# An antibody Fv against a Bradyrhizobium DUF3892 domain-containing protein

Target sequence: MAKRVRIRCINKTDRRSAHERIKNVGGLNSDGTRWKLSVKKTIRNLESREWEYYVEESGVTVEVIVATDGRHKYIKTTVDRIQPDNLLSLPEFP

Starting heavy chain (HC) and light chain (LC), each numbered sequentially: VH: EVQLVESGGGLVQPGGSLRLSCAASGLTFSKYAMSWVRQAPGKGLEWVSVFFPIGLTVNADSVKGRFTISRDNSKNTLYLQMNSLRAEDTAVYYCARHGINSAMDVWGQGTTVTVSS VL: DIQMTQSPSSLSASVGDRVTITCRASQSVGFSLNWYQQKPGKAPKLLIYAADTLESGVPSRFSGSGSGTDFTLTISSLQPEDFAIYYCQEYDVDTGRTTFGPGTKVDIK

Folding the sequences together gives this model.
């Protein structure tokens, strides 16, 4: 059974390519502690099928998936086109 | 700068009780999970108990029913009440703050508890 | 409960040597694995969190790798100040419990 984890925040880069725009994702565990993972580690977790990630806005959940631009892997939501815009709209880590 | 200072260690007989304190400066306790970690002489690190930001606590099985972790946010102080002490509880007791991914990024200097007849 | 092992239990090495320490969890912990250094008479010091991320202020000769059950701490060129005991630590987000490995002692030859 895959663990389902909500992404609540990100770190962005100055880059414009879809595979480069997100550095880290993170959130809050149910016990109140913080977690943070690089996009690379998040991709590894998604590909292991032991983990699932989602975002939530106004009661609507949207799954996070591994995507490719032909050469590079990155993450986006299932409703994003090429750019991971729904992840990019999340608050940044302080 | 963030500092943790433990106190309250000492010599106690088996079956006795002690209360350890961990005073913090440079941080707001309520935002962090805090743990007690102990180390018996010549031995490795053993996690004992955690107090989470939401107020949940978890104890290691070895101390369940005997030790109680608590926090006083107004005094920025973490406590460990240790009851029914045994010889195997003899150790240096560290207070540690959980950072990101529950990595313990701030540690105190430790306070020594000796349980002996 | 998650059981942690470390290998070797101790080693001796010369200044400048490459040192590798391994840590194994009894079940997958993903990237929830941290590394600590402890010098005699001192509290532990965080070196690496999330398997491979260096804590601020830690020298770049330290590196971590691995995921799931098998993890490695590497010191690329051992220095005299690296003589210490090294511990891995897993964190189980589902239970809130954590387990340290038994430690690896690194002595300078």
């Amino acid at each position: 059974m895959a663990k389902r984890v909500r992404i609540r925040c990100i770190n962005k880069t100055d880059r414009r390519s879809a595979h480069e725009r997100i550095k880290n994702v993170g959130g809050l565990n149910s016990d109140g502690t913080r977690w943070k993972l690089s996009v690379k580690k998040t991709i590894r977790n998604l590909e292991s099928r032991e983990w699932e990630y989602y975002v939530e806005e106004s009661g609507v959940t949207v799954e996070v998936i591994v995507a490719t631009d032909g050469r590079h892997k990155y993450i986006k939501t299932t409703v994003d086109r090429i750019q991971p815009d729904n992840l990019l709209s999340l608050p940044e880590f302080p | 700068e963030v500092q943790l200072v433990e106190s309250g260690g000492g010599l106690v007989q088996p079956g006795g009780s002690l209360r350890l304190s961990c005073a913090a400066s440079g941080l707001t306790f309520s935002k962090y999970a805090m743990s007690w970690v102990r180390q018996a002489p010549g031995k490795g690190l053993e996690w004992v108990s955690v107090f989470f930001p939401i107020g949940l606590t978890v104890n290691a099985d070895s101390v369940k029913g005997r030790f109680t972790i608590s926090r006083d946010n107004s005094k920025n102080t973490l406590y460990l009440q240790m009851n029914s002490l045994r010889a195997e509880d003899t150790a240096v007791y560290y207070c540690a703050r959980h950072g990101i991914n529950s990595a313990m990024d701030v540690w105190g200097q430790g306070t020594t508890v000796t349980v002996s007849s | 409960d998650i059981q942690m092992t470390q290998s070797p239990s101790s080693l001796s090495a010369s200044v400048g040597d490459r040192v590798t320490i391994t840590c194994r969890a009894s079940q997958s912990v993903g990237f929830s694995l941290n590394w600590y250094q402890q010098k005699p008479g001192k509290a532990p010091k965080l070196l690496i969190y999330a398997a491979d991320t260096l804590e601020s202020g830690v020298p770049s000769r330290f590196s971590g790798s691995g995921s799931g059950t098998d993890f490695t701490l590497t010191i690329s060129s051992l220095q005299p100040e690296d003589f210490a005991i090294y511990y891995c630590q897993e964190y189980d987000v589902d239970t809130g419990r954590t387990t340290f490995g038994p430690g690896t002692k690194v002595d300078i030859k």

All structures and effects on binding described here were computed from models of the interface, not measured.

## CDR-H2 and the target loop around D31

Design 1 combined HC F52L, I54S and I100M, and left predicted affinity about the same. HC L52 kept the phenylalanine's contact with target D31 but lost T33, while HC S54 only grazed D31. In CDR-H3, methionine lay against the target's R34–W35–K36 strand as isoleucine had. The starting design remained the running best.

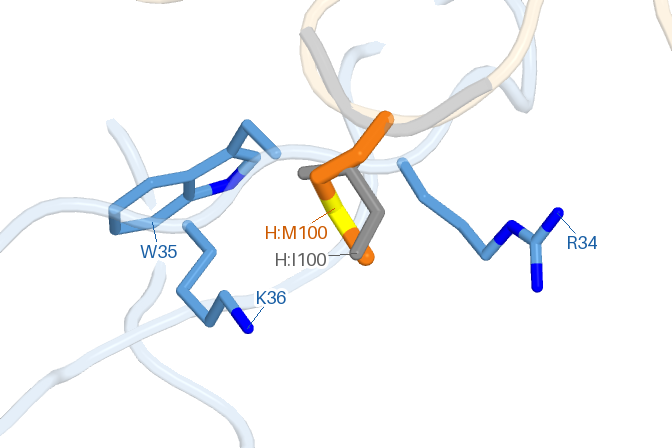
HC I100M beside target R34, W35 and K36, with the old side chain in gray, the new one in orange and the target in blue. Each close-up shows one of several predicted models, with close polar atoms joined by dashes; some don't hold up in repeat predictions, and the text doesn't count them.

HC I54F with LC S28T, in design 2, was predicted to impair binding. The phenylalanine spread beyond target D31 to L28, S30 and G32 and added a backbone hydrogen bond with D31. In CDR-L1, however, threonine lost the serine's hydrogen bond to target E50. That loss may have outweighed the broader packing, though either mutation could have been responsible.

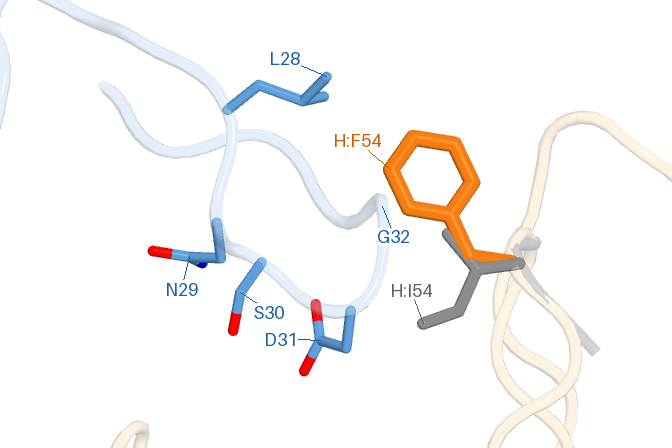
HC I54F with target L28, N29, S30, D31 and G32.

Design 3 carried HC I54T alone, and its predicted affinity was higher. Like isoleucine, threonine rested against target D31, but it also hydrogen-bonded to that residue's backbone. A small branched side chain with a hydroxyl probably suited this polar loop better than a pure hydrocarbon. This became the running best.

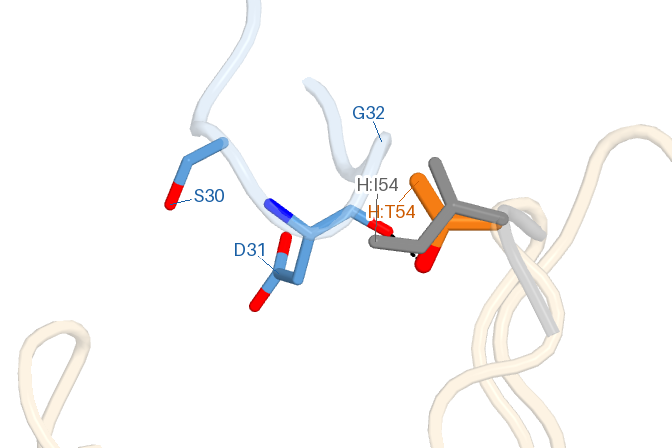
HC I54T with target S30, D31 and G32.

In design 4, HC P53T was predicted to impair binding severely. The proline had sat against target G32, and without it the complex could not be modelled reliably. Its ring may have both fitted against the glycine and held CDR-H2 in shape.

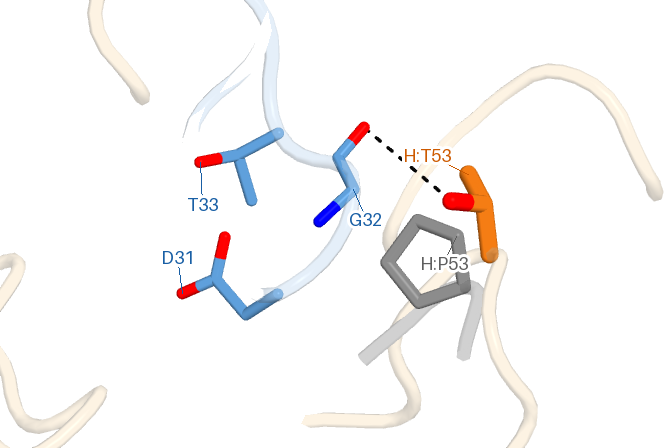
HC P53T with target D31, G32 and T33.

Predicted affinity for design 5, HC T54D, was much lower. No dependable binding geometry emerged, so the new contacts were unknown. Replacing the threonine that hydrogen-bonded to target D31 with another aspartate plausibly set like charges against each other.

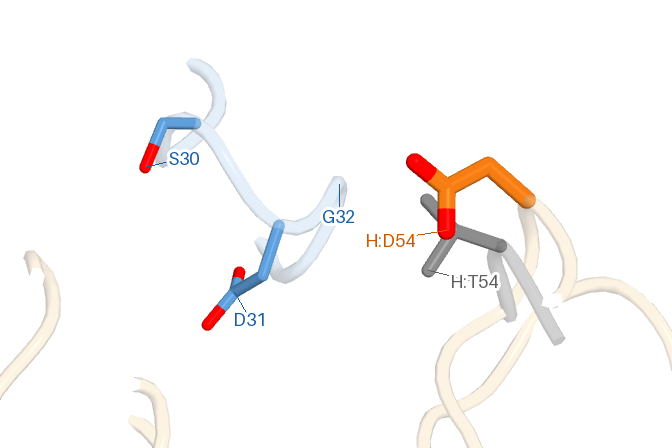
HC T54D with target S30, D31 and G32.

Design 6 paired HC T54I with LC T53I and was predicted to impair binding greatly. HC I54 still touched target D31 but gave up the hydrogen bond. In CDR-L2, LC I53 traded a hydrogen bond to target K41 for packing against K36. Nearby, LC F31 shifted from the target's helical R44 and N45 to L37, and LC Y49 gained a hydrogen bond to K36. Since the HC mutation merely undid design 3, the size of the drop suggested an added cost from LC T53I.

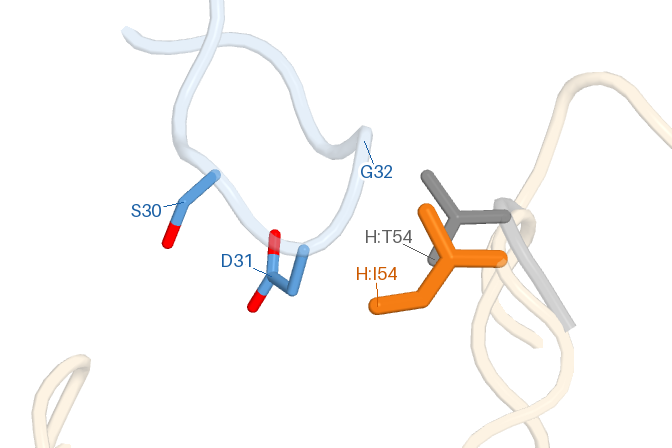
HC T54I with target S30, D31 and G32.

## The heavy-chain loops and their light-chain neighbors

HC T54R, HC N101D and LC G30L together gave design 7 a far lower predicted affinity. Its placement on the target was too uncertain to read. In the running best, HC T54 had hydrogen-bonded to target D31, HC N101 had bonded to the backbone of target R34 and K36, and LC G30 had made no consistent contact. Aspartate lacks asparagine's side-chain hydrogen bond donor, and the other two mutations added bulk, but their effects could not be separated.

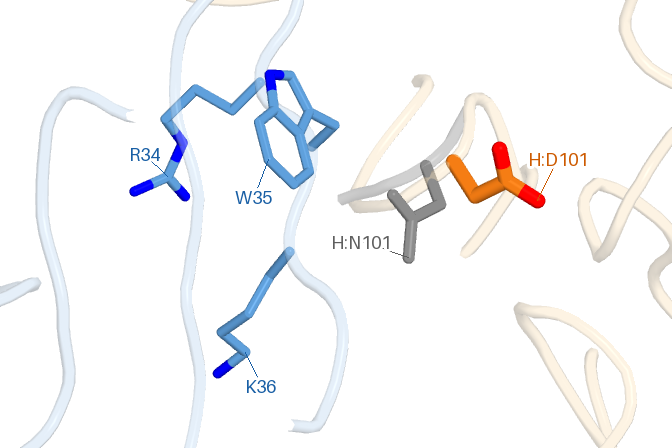
HC N101D, laid onto the earlier design's pose, with target R34, W35 and K36.

Design 8, HC H98D, was predicted to impair binding. Neither residue at this CDR-H3 position made lasting contact with the target, so the contacts did not explain the result.

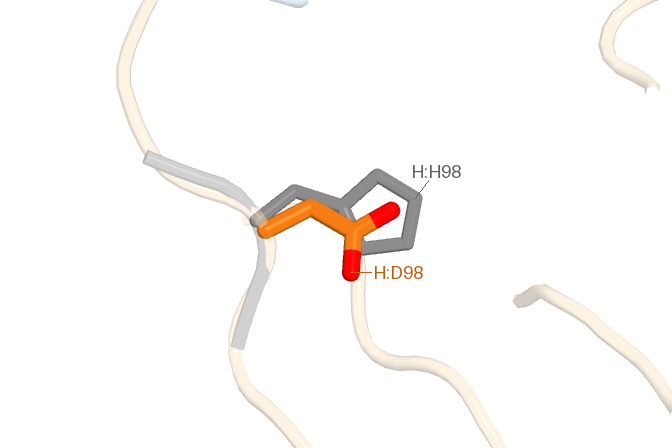
HC H98D, with no target residue close enough to be drawn.

With HC T54S, design 9 had a lower predicted affinity. Serine kept the contact with target D31 and the hydrogen bond to its backbone, and even added a backbone-to-backbone bond. The contacts therefore showed no obvious cost, although threonine's methyl group may have improved the fit or steadied the loop.

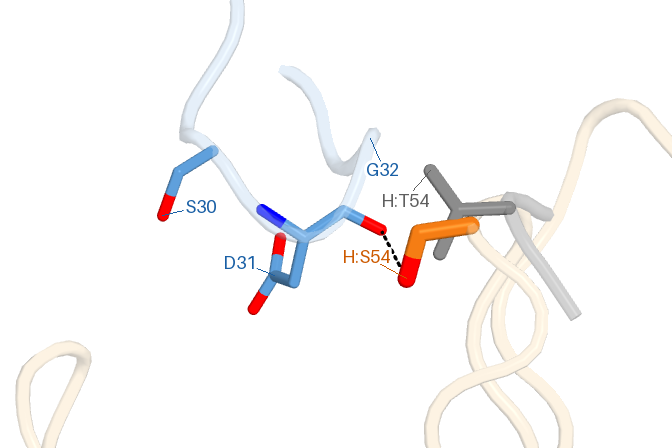
HC T54S with target S30, D31 and G32.

Design 10 brought together HC I100L and LC T53D, and was predicted to improve binding. HC position 100 went from contacting target W35 and K36 to contacting R34 and K36. At LC position 53, the hydrogen bond to target K41 became a salt bridge, alongside the one from LC D52. This charge pairing was a plausible source of the gain, though it was not tested alone. Both mutations entered the running best.

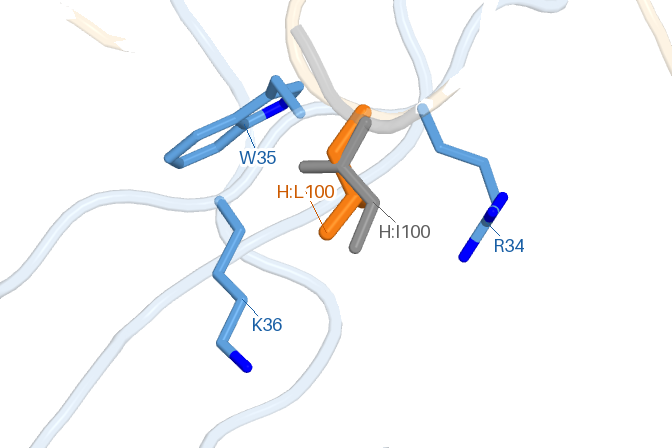
HC I100L with target R34, W35 and K36.

## CDR-L3 and the target strand at R34–K36

LC V93A, in design 11, made little difference to predicted affinity. Valine had leaned on target N29, whereas alanine only brushed K3, N29 and D31. The valine's packing apparently contributed little, and the running best stood.

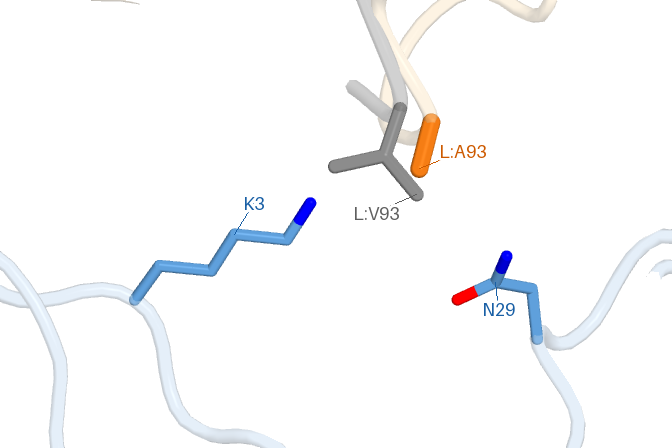
LC V93A with target K3 and N29.

Design 12 combined HC N101Y, LC S28N and LC D53V, and was predicted to impair binding sharply. No trustworthy complex was obtained. Each replaced residue had made polar contacts: HC N101 with the backbone of target R34 and K36, LC S28 with E50, and LC D53 with K41. Disturbing any of these could have contributed.

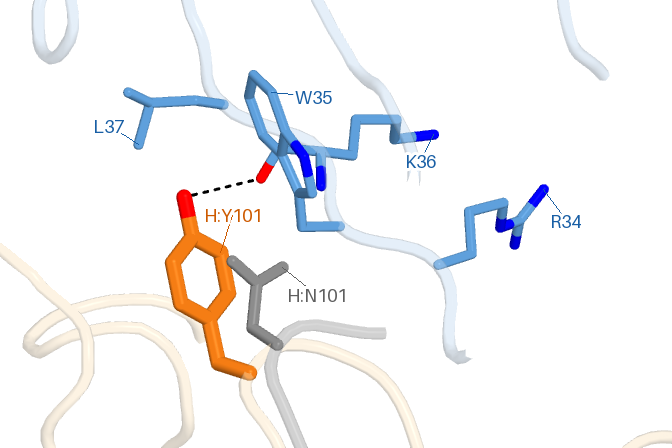
HC N101Y with target R34, W35, K36 and L37.

Predicted affinity was essentially unchanged by HC F52Y and L100F in design 13. Tyrosine kept the contacts with target D31 and T33, while HC F100 extended beyond R34 and K36 to W35 and F93. LC Y49 and D52 gained packing against target K36 and K41, respectively, and LC Y91 hydrogen-bonded to T33. However, LC S28 lost its bond to target E50, perhaps offsetting these gains. Neither mutation was kept.

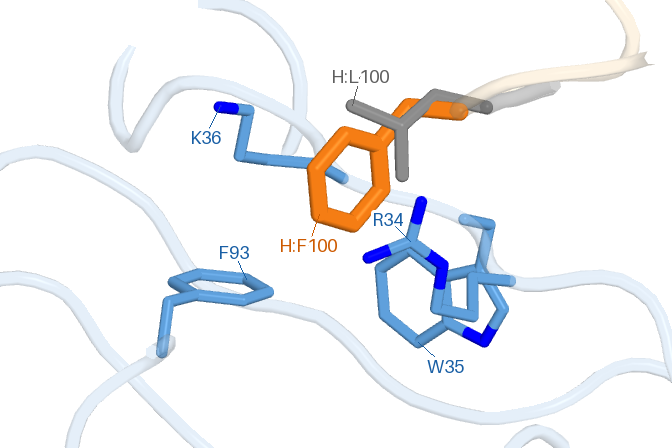
HC L100F with target R34, W35, K36 and F93.

## Around CDR-H2, CDR-H3 and CDR-L2

Design 14, HC L100M with LC D52S, had about the same predicted affinity as the running best and did not replace it. Methionine added target W35 to the leucine's contacts, and LC S52 held target K41 by a hydrogen bond instead of a salt bridge. With LC D53 still present, a neutral polar partner may have been enough.

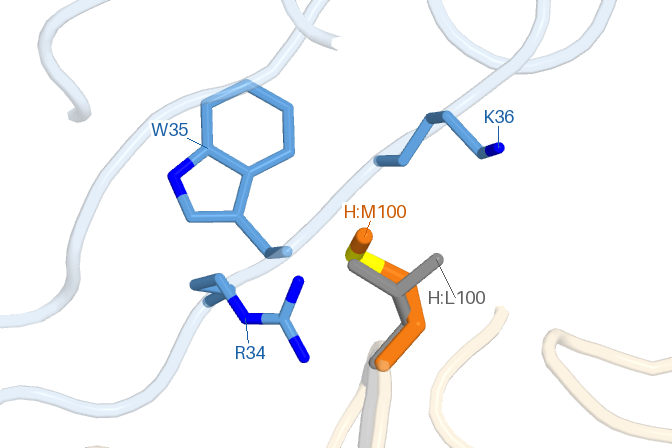
HC L100M with target R34, W35 and K36.

HC L56I was predicted to leave binding much as it was in design 15, and was not kept. Neither isomer consistently reached the target from this CDR-H2 position.

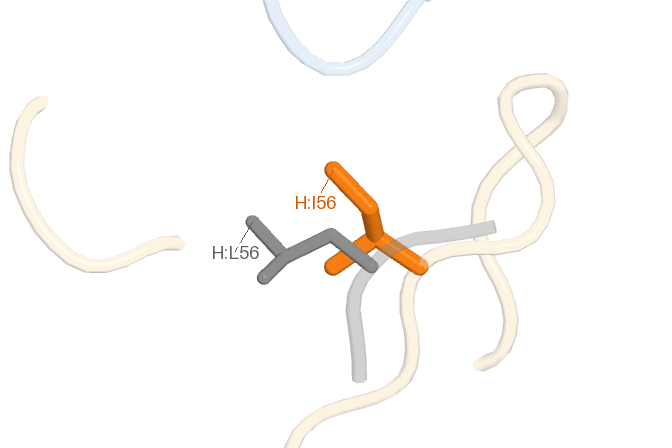
HC L56I, with no target residue near enough to be shown.

For design 16, HC L100M alone, predicted affinity again held level. The added contact with target W35 brought no evident benefit, suggesting that this strand accepted various hydrophobic shapes. The result also implied that LC D52S had been roughly neutral in design 14. Leucine stayed.

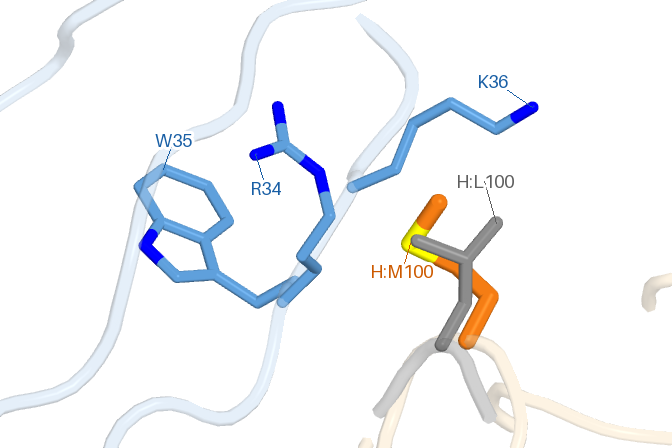
HC L100M, as a single mutation, with target R34, W35 and K36.

## The light-chain loops and CDR-H3

Design 17 introduced LC G30L and A50L, and its predicted affinity was much lower. Where glycine had skimmed target N45 and W51, LC L30 pressed against E50 and W51. LC L50 kept the backbone hydrogen bond to target K41 and added packing with L37 and K41. Meanwhile, the hydrogen bonds from LC S28 to target E50 and from framework LC S67 to target R44 disappeared. The added bulk may have pushed these polar partners apart.

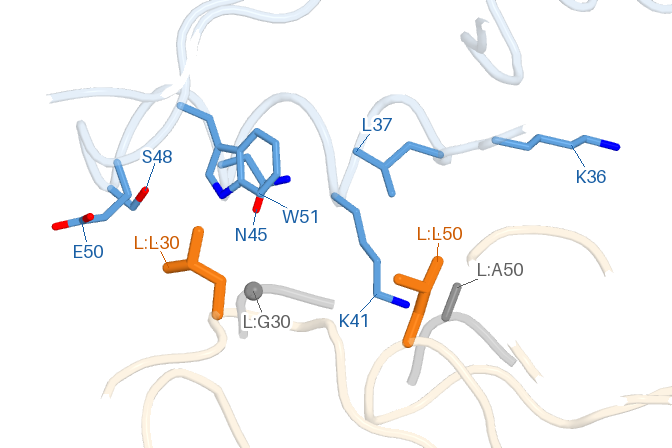
LC A50L and G30L with target K36, L37, K41, N45, S48, E50 and W51.

Design 18 combined HC S102F, HC A103K and LC V93A, and was predicted to improve binding. HC F102 settled against target T33, where serine had made only glancing contact with T33 and R34. HC position 103 stayed clear of the target, and LC A93 loosened the contact with N29. Elsewhere, HC L100 reached target W35, LC Y91 hydrogen-bonded to T33, and LC D92 formed a salt bridge with K3. Because LC V93A alone had been neutral, the gain probably involved the HC mutations, whose separate roles were unresolved. All three were carried forward.

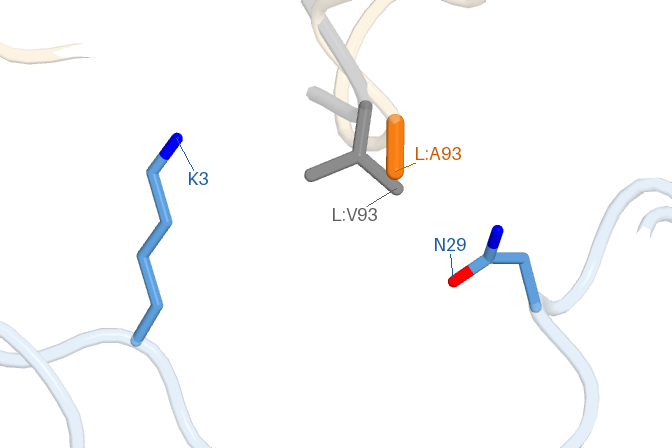
LC V93A with target K3 and N29.

## The whole interface

Design 18 was the best overall, with a confidently modelled interface and a far higher predicted affinity than the start. It carried HC I54T, I100L, S102F and A103K, and LC T53D and V93A.

Final sequences: VH: EVQLVESGGGLVQPGGSLRLSCAASGLTFSKYAMSWVRQAPGKGLEWVSVFFPTGLTVNADSVKGRFTISRDNSKNTLYLQMNSLRAEDTAVYYCARHGLNFKMDVWGQGTTVTVSS VL: DIQMTQSPSSLSASVGDRVTITCRASQSVGFSLNWYQQKPGKAPKLLIYAADDLESGVPSRFSGSGSGTDFTLTISSLQPEDFAIYYCQEYDADTGRTTFGPGTKVDIK

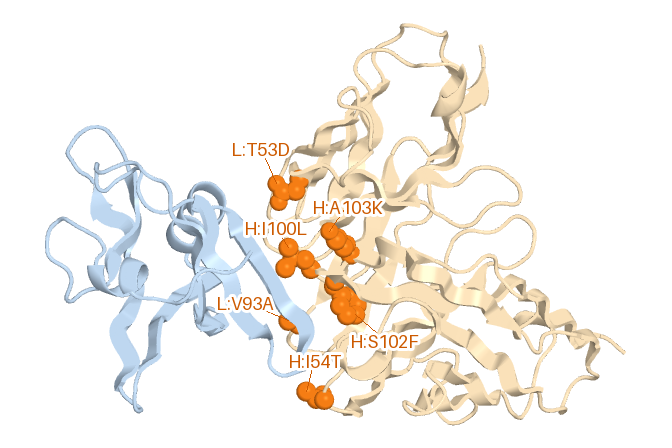
The final complex, with the target in pale blue, the binder in pale orange and side chains that differ from the start as orange spheres.

At the target's D31–T33 stretch, the predictions favored proline at HC 53 and threonine at HC 54, flanked by aromatic residues at HC 52 and 102 and LC 91. Along target R34–K36, the favored designs paired the backbone hydrogen bonds of HC N101 with a hydrophobic residue at HC 100, whose exact shape mattered little.

On the LC side, the predictions favored acidic partners for the target's lysines: LC D53 and D52 for K41, with serine tolerated at 52, and LC D92 and D94 for K3. LC F31 lay against the target helix, while LC S28 and S67 hydrogen-bonded to target E50 and R44.

The predictions argued against aspartate at HC 54 or 98 and against replacing HC P53. Less certainly, since these came in combinations, they disfavored replacing HC N101 or LC S28, placing a hydrophobic residue at LC 53, and enlarging LC G30 and A50. Extra packing was not predicted to help in designs that also lost hydrogen bonds.